Q: What is the target, and where does the binder sit?

A: The target is a phage XkdN-like protein, possibly just one domain of it. The binder is a nanobody whose CDR loops meet a site made of helices, a stretch of strand and a loop near the C-terminus. Every structure and outcome here is computed, not measured.

Q: These are the starting sequences, each numbered sequentially, without an antibody numbering scheme.

Target: MSEYSALDPVREQEILDGLFETVSNLPEETVFIGRLGLRVTLRGLTSSKVDAIRERCTVRKTTKGQVTEKIDSELFNAALIKEATSMLEVVKKANNGEDQSGKAQSVKLSGWDDSRLTSRLKLSGGEEAIRRLLLAGELDAVGDKVLEISGFGVDIEDVKN

Nanobody: QVQLVESGGGLVQAGGSLRLSCAASGRTLSLFDMGWFRQAPGKEREFVAAIRALGGSTYYADSVKGRFTISRDNAKNTVYLQMNSLKPEDTAVYYCAAVRLGKSFTVGGENYEYWGQGTQVTVSS

Folding the sequences together gives this model.
Amino acid sequence: MSEYSALDPVREQEILDGLFETVSNLPEETVFIGRLGLRVTLRGLTSSKVDAIRERCTVRKTTKGQVTEKIDSELFNAALIKEATSMLEVVKKANNGEDQSGKAQSVKLSGWDDSRLTSRLKLSGGEEAIRRLLLAGELDAVGDKVLEISGFGVDIEDVKN
Amino acid sequence: QVQLVESGGGLVQAGGSLRLSCAASGRTLSLFDMGWFRQAPGKEREFVAAIRALGGSTYYADSVKGRFTISRDNAKNTVYLQMNSLKPEDTAVYYCAAVRLGKSFTVGGENYEYWGQGTQVTVSS
Repeated sequence: MSEYSALDPVREQEILDGLFETVSNLPEETVFIGRLGLRVTLRGLTSSKVDAIRERCTVRKTTKGQVTEKIDSELFNAALIKEATSMLEVVKKANNGEDQSGKAQSVKLSGWDDSRLTSRLKLSGGEEAIRRLLLAGELDAVGDKVLEISGFGVDIEDVKN
Repeated sequence: QVQLVESGGGLVQAGGSLRLSCAASGRTLSLFDMGWFRQAPGKEREFVAAIRALGGSTYYADSVKGRFTISRDNAKNTVYLQMNSLKPEDTAVYYCAAVRLGKSFTVGGENYEYWGQGTQVTVSS
């Protein structure tokens, strides 16, 4: 008894469509930086994007028997955060945006390079804004979150052969 | 926080082989560049081998090239050091070390954030 064929075109298309929806929808997570009243939605990055950011932030020197890669760690984290940010909101600091007045107490920004940020702070771009606004620990923590969302901490399940 | 625990050390005759393991807990090692270091009695700690988190590039001290192989298994959250053709000069306490992706990397440098407590390797003549 077989209720359907493994070659059923409709079922095959449904399975493949599910795969490509998954590939198209990178994971997202929202973090809140309470000191600044910032709510940041982060989207996972591909491995190639993370590697490209690392290369841009790295100066490499090789001497005989020794390789040194000097990375600007603050720039690396800022670049990760800028690239991963899909939504950025400023909420009232004391209310954390989750208080009772709700959404009417927040301002959505177009990104870290929104002119309302960069003009007031006299900054040239979004990576500079991130580095100026975030404390060193905040920069590290949010950068780590981007890497975690990007799958650098995900275990691959074994499958039975 | 990451905790690193080395194992696999012991006594071995010259010419023999050992495989060291470094198991990590607390965080996955996929986010870390990993290294092996060693310290013989009365000597400074020295670099042995390293493996990068991205790309998997490996680096070796000249004294161990061709004899030692560093590898990682992210599914088991473990880094290995396969040591072949061991010499009495390889006698030391071997340490595993980790530094998070995005920190500077220097062969033999002190920029590693986390260190294991070490495992003794003794190579008899």

What happens with F105M and T106S, both in CDR3?

A: The variant ranks worse than the start. The binder's Phe105 forms a backbone hydrogen bond with target Glu69, and Thr106 rests against target Thr68. The variant has no reliable pose, so its contacts explain nothing, and neither mutation can be singled out.

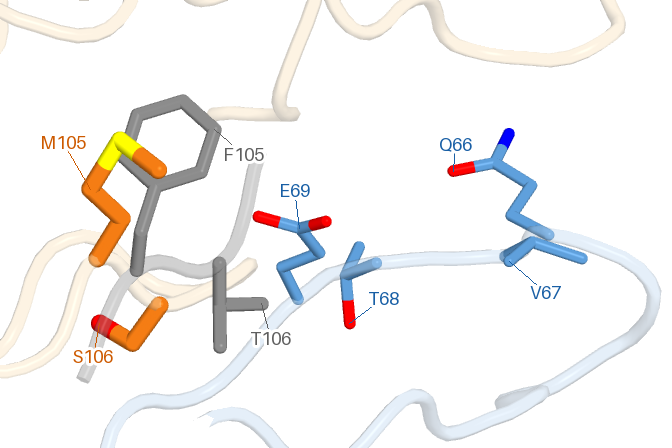
F105M and T106S beside target Gln66, Val67, Thr68 and Glu69, with old side chains gray, new ones orange and target residues blue. Only one of the repeated predictions is pictured each time, with dashes for its possible hydrogen bonds; the description keeps to bonds found in a majority of the models.

Q: What about S57R in CDR2?

A: It ranks better and becomes the best design so far. Ser57 has no consistent contact, while Arg57 reaches toward target Arg60. Like charges hardly explain a gain, but target Glu55 and Glu69 are nearby and may welcome the arginine. The binder's Leu101 also gains contact with target Phe76.

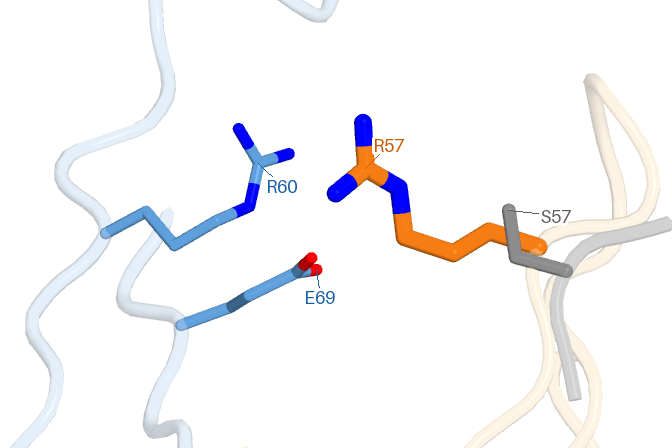
S57R with target Arg60 and Glu69.

Q: And L54T in CDR2, together with T106Q in CDR3?

A: Predicted binding is stronger, and both mutations are carried forward. Leu54 lies against target Val50, Asp51 and Phe152. Thr54 gives up Val50, keeps the others and hydrogen bonds to Asp51, so a small hydroxyl side chain may suit this partly charged spot. Gln106 touches target Thr68, as Thr106 does. The credit cannot be divided between the mutations.

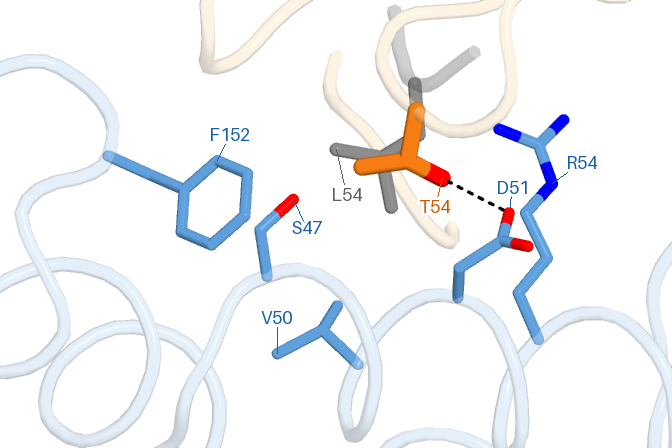
L54T among target Ser47, Val50, Asp51, Arg54 and Phe152.

Q: How does Y59W in CDR2 fare?

A: It scores below the best design so far. The binder's Tyr59 hydrogen bonds to target Arg60 and Glu69 and leans on Val67 and Glu69. Trp59 retains only the Val67 contact. The larger ring apparently cannot stand in for tyrosine's hydroxyl.

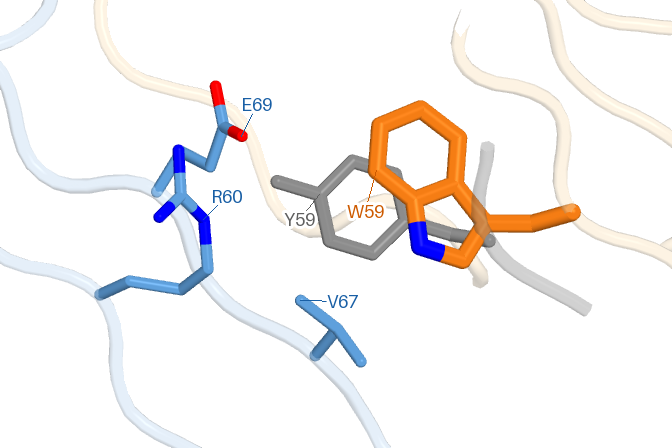
Y59W with target Arg60, Val67 and Glu69.

Q: What does G102D do in CDR3?

A: It is expected to enhance affinity greatly, and joins the best design so far. Gly102 only grazes target Ile71, Ser73 and Phe76. Asp102 sits against Phe76 and makes a backbone hydrogen bond to Ser73, while the binder's Arg27 and Thr28 gain hydrogen bonds to the backbone of target Gly153 and Val154. Replacing flexible glycine may steady CDR3. Still, Asp102 lies near the like-charged target Asp144, so the contacts explain the gain only partly.

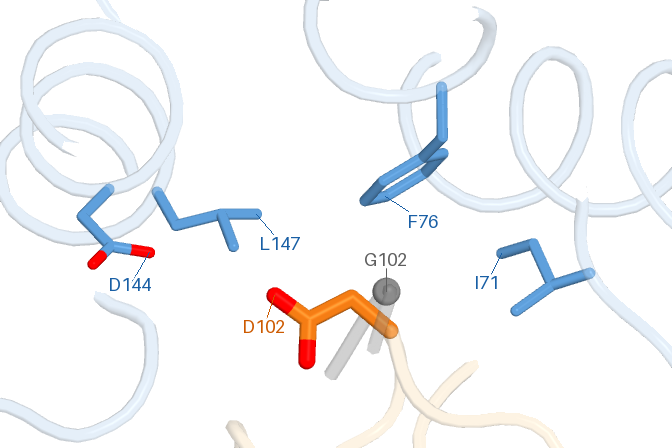
G102D with target Ile71, Phe76, Asp144 and Leu147.

Q: What about R52V in CDR2?

A: This variant is a poorer predicted binder. The binder's Arg52, though close to target Arg54 and Arg60, forms salt bridges with Glu55 and Glu69. Short, uncharged Val52 hardly reaches the target. The binder's Arg57 takes over those salt bridges, which may soften the loss.

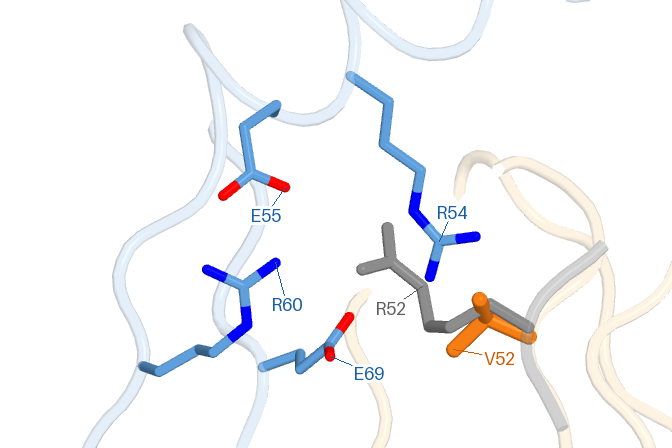
R52V with target Arg54, Glu55, Arg60 and Glu69.

Q: What comes of L101G with G109L, both in CDR3?

A: Predicted binding is far weaker. Leu101 nestles against target Arg54, Phe76 and Phe152, whereas Gly101 merely brushes Phe152. Gly109 skims target Gln66, and Leu109 finds no lasting partner. The nanobody also adopts a different pose. Losing a hydrophobic anchor is a plausible cause, though G109L may contribute.

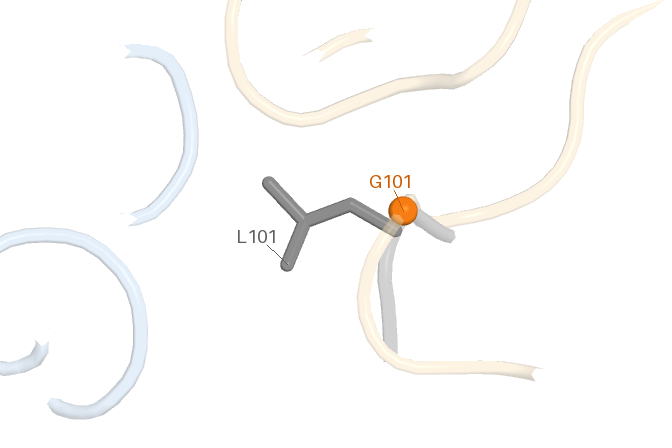
L101G, with the previous binder overlaid on the new pose and no target residue near enough to be drawn.

Q: And F105M paired with V107S in CDR3?

A: The variant ranks about the same, and the best design so far stays. Met105 keeps Phe105's backbone hydrogen bond and packing with target Glu69. Ser107 keeps Val107's with target Val67, adding a hydrogen bond to that residue's backbone and a contact with Gln66. This stretch seems to hold the target strand mainly through its backbone, leaving some freedom in the side chains.

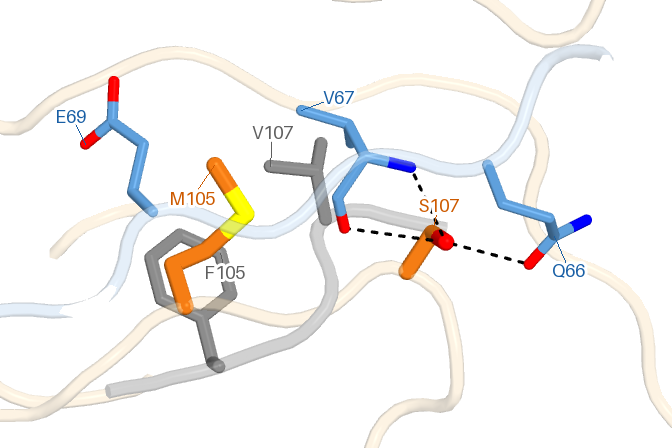
F105M and V107S along target Gln66, Val67 and Glu69.

Q: How does R52S in CDR2 compare?

A: It ranks far worse. Ser52 only just meets target Arg54, and Arg52's salt bridges to target Glu55 and Glu69 disappear. This time the binder's Arg57 does not replace them, and its Thr54 loses contact with target Phe152. Both the valine and serine results suggest that position 52 needs a long, positive side chain.

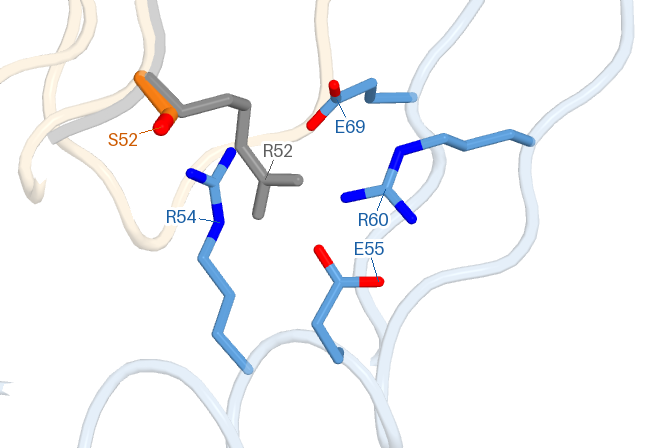
R52S with target Arg54, Glu55, Arg60 and Glu69.

Q: What about R57Q in CDR2?

A: It is expected to reduce affinity sharply. The binder's Arg57 lies against target Arg60, but Gln57 holds no stable contact, and the binder's Ser104 comes away from target Lys70. A fairly long polar side chain seems insufficient, perhaps because it lacks arginine's reach and charge.

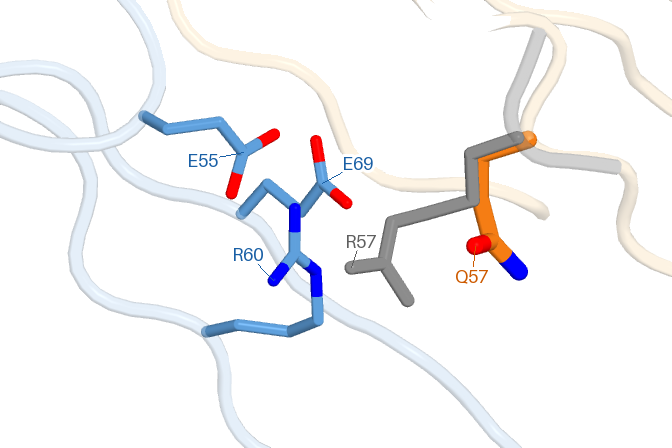
R57Q with target Glu55, Arg60 and Glu69.

Q: What happens with A53L in CDR2?

A: The variant scores far below the best design so far. Ala53 lightly touches target Arg54, and with Leu53 the predicted pose is too uncertain to read. There may be no room for leucine, but the contacts cannot confirm it.

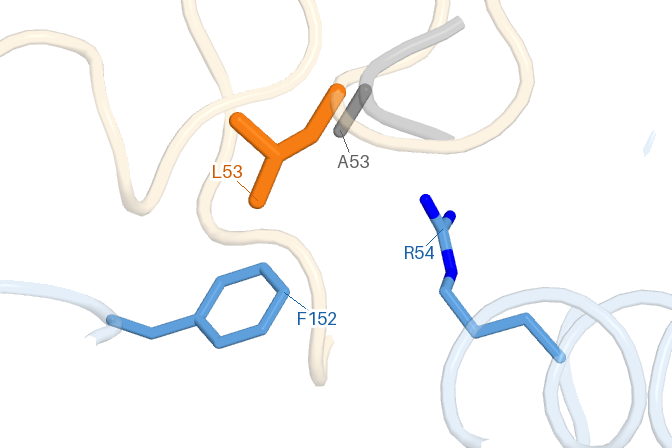
A53L with target Arg54 and Phe152.

Q: And G55P with R57Y, both in CDR2?

A: Together they make a much poorer predicted binder. Pro55 presses on target Asp51, which Gly55 only skims. Tyr57 loses Arg57's contact with target Arg60 and just grazes Glu55. In CDR1, the binder's Arg27 and Ser30 lose contacts with the target loop from Gly151 to Gly153. Proline's rigidity, the lost charge or both could be responsible.

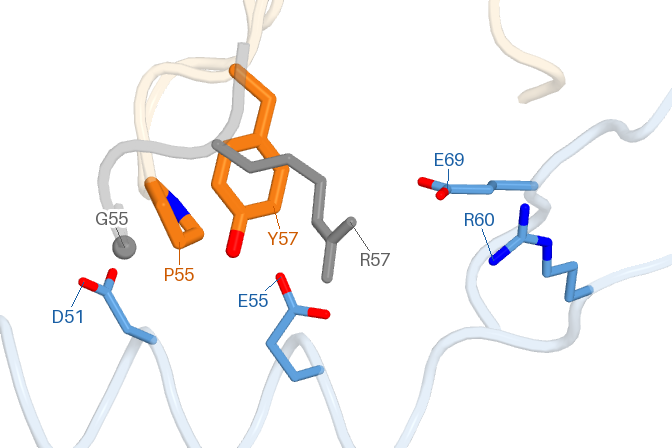
G55P and R57Y with target Asp51, Glu55, Arg60 and Glu69.

Q: What does R57G in CDR2 do?

A: Predicted binding is weaker. Gly57 has no side chain to replace Arg57 against target Arg60, and the binder's Arg52 stops packing against target Arg54. Arginine thus outranks serine, glutamine and glycine here, though the contacts do not show why glycine costs less than glutamine.

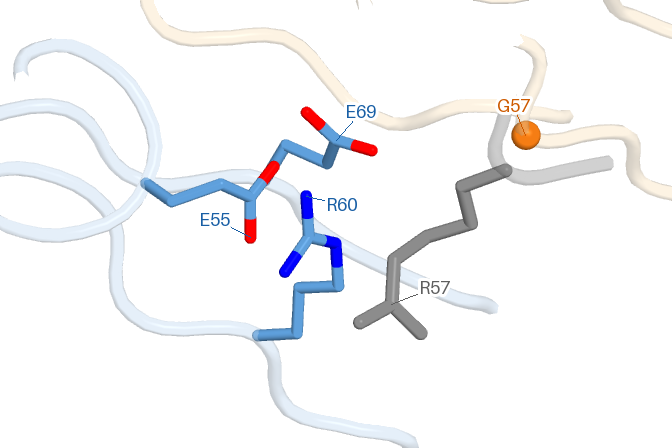
R57G with target Glu55, Arg60 and Glu69.

Q: How does Y59V in CDR2 fare?

A: It ranks far worse. Val59 loses Tyr59's hydrogen bonds to target Arg60 and Glu69, along with its contact with Val67. Tryptophan keeps the Val67 contact and suffers less, suggesting that both ring and hydroxyl matter.

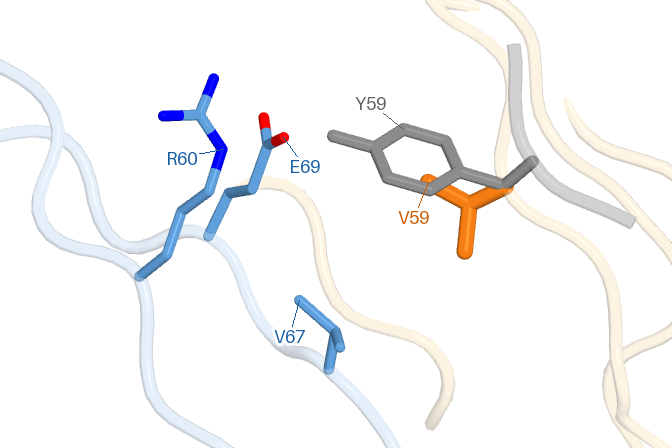
Y59V with target Arg60, Val67 and Glu69.

Q: What about R100L with Q106H, both in CDR3?

A: The pair is expected to reduce affinity greatly. Leu100 loses Arg100's salt bridge to target Asp144 and finds nothing in its place. His106 hydrogen bonds to and rests on target Thr68, which Gln106 now only brushes. The binder's Arg27 and Thr28 also lose hydrogen bonds to target Gly153. The missing salt bridge is a likely cause, but neither mutation is tested alone.

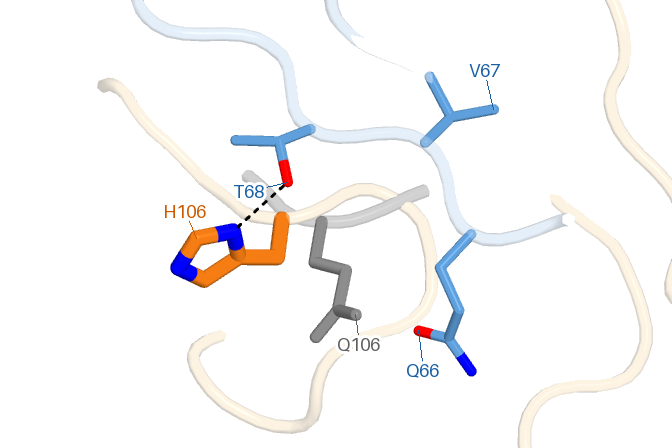
Q106H with target Gln66, Val67 and Thr68.

Q: Which design is best overall?

A: The one carrying L54T, S57R, G102D and T106Q. It ranks far better than the start, and its interface is predicted with confidence.

Its sequence: QVQLVESGGGLVQAGGSLRLSCAASGRTLSLFDMGWFRQAPGKEREFVAAIRATGGRTYYADSVKGRFTISRDNAKNTVYLQMNSLKPEDTAVYYCAAVRLDKSFQVGGENYEYWGQGTQVTVSS

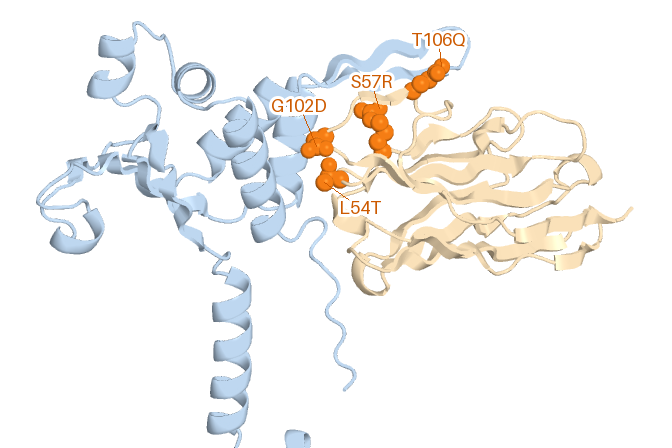
The whole final complex, with the target pale blue, the binder pale orange and side chains that differ from the start as orange spheres.

Q: What does this target want from a binder?

A: In CDR2, the predictions favor arginines at 52 and 57, facing the target's mixed charges at Glu55, Arg60 and Glu69, and Tyr59 hydrogen bonding to Arg60 and Glu69. Position 53 seems best kept small, and Thr54 appears to suit target Asp51.

In CDR3, they favor aspartate over glycine at 102, against target Phe76. Paired mutations point less firmly to a positive residue at 100 for target Asp144 and a hydrophobic one at 101 for Phe76 and Phe152. Positions 105 and 107 pair with the target strand through their backbone and allow some variation. CDR1, never mutated here, holds the target loop from Gly151 to Ile156.

The predictions disfavor removing either CDR2 arginine, replacing Tyr59 or adding bulk at 53. They also caution against judging a mutation by one new contact or one nearby like charge.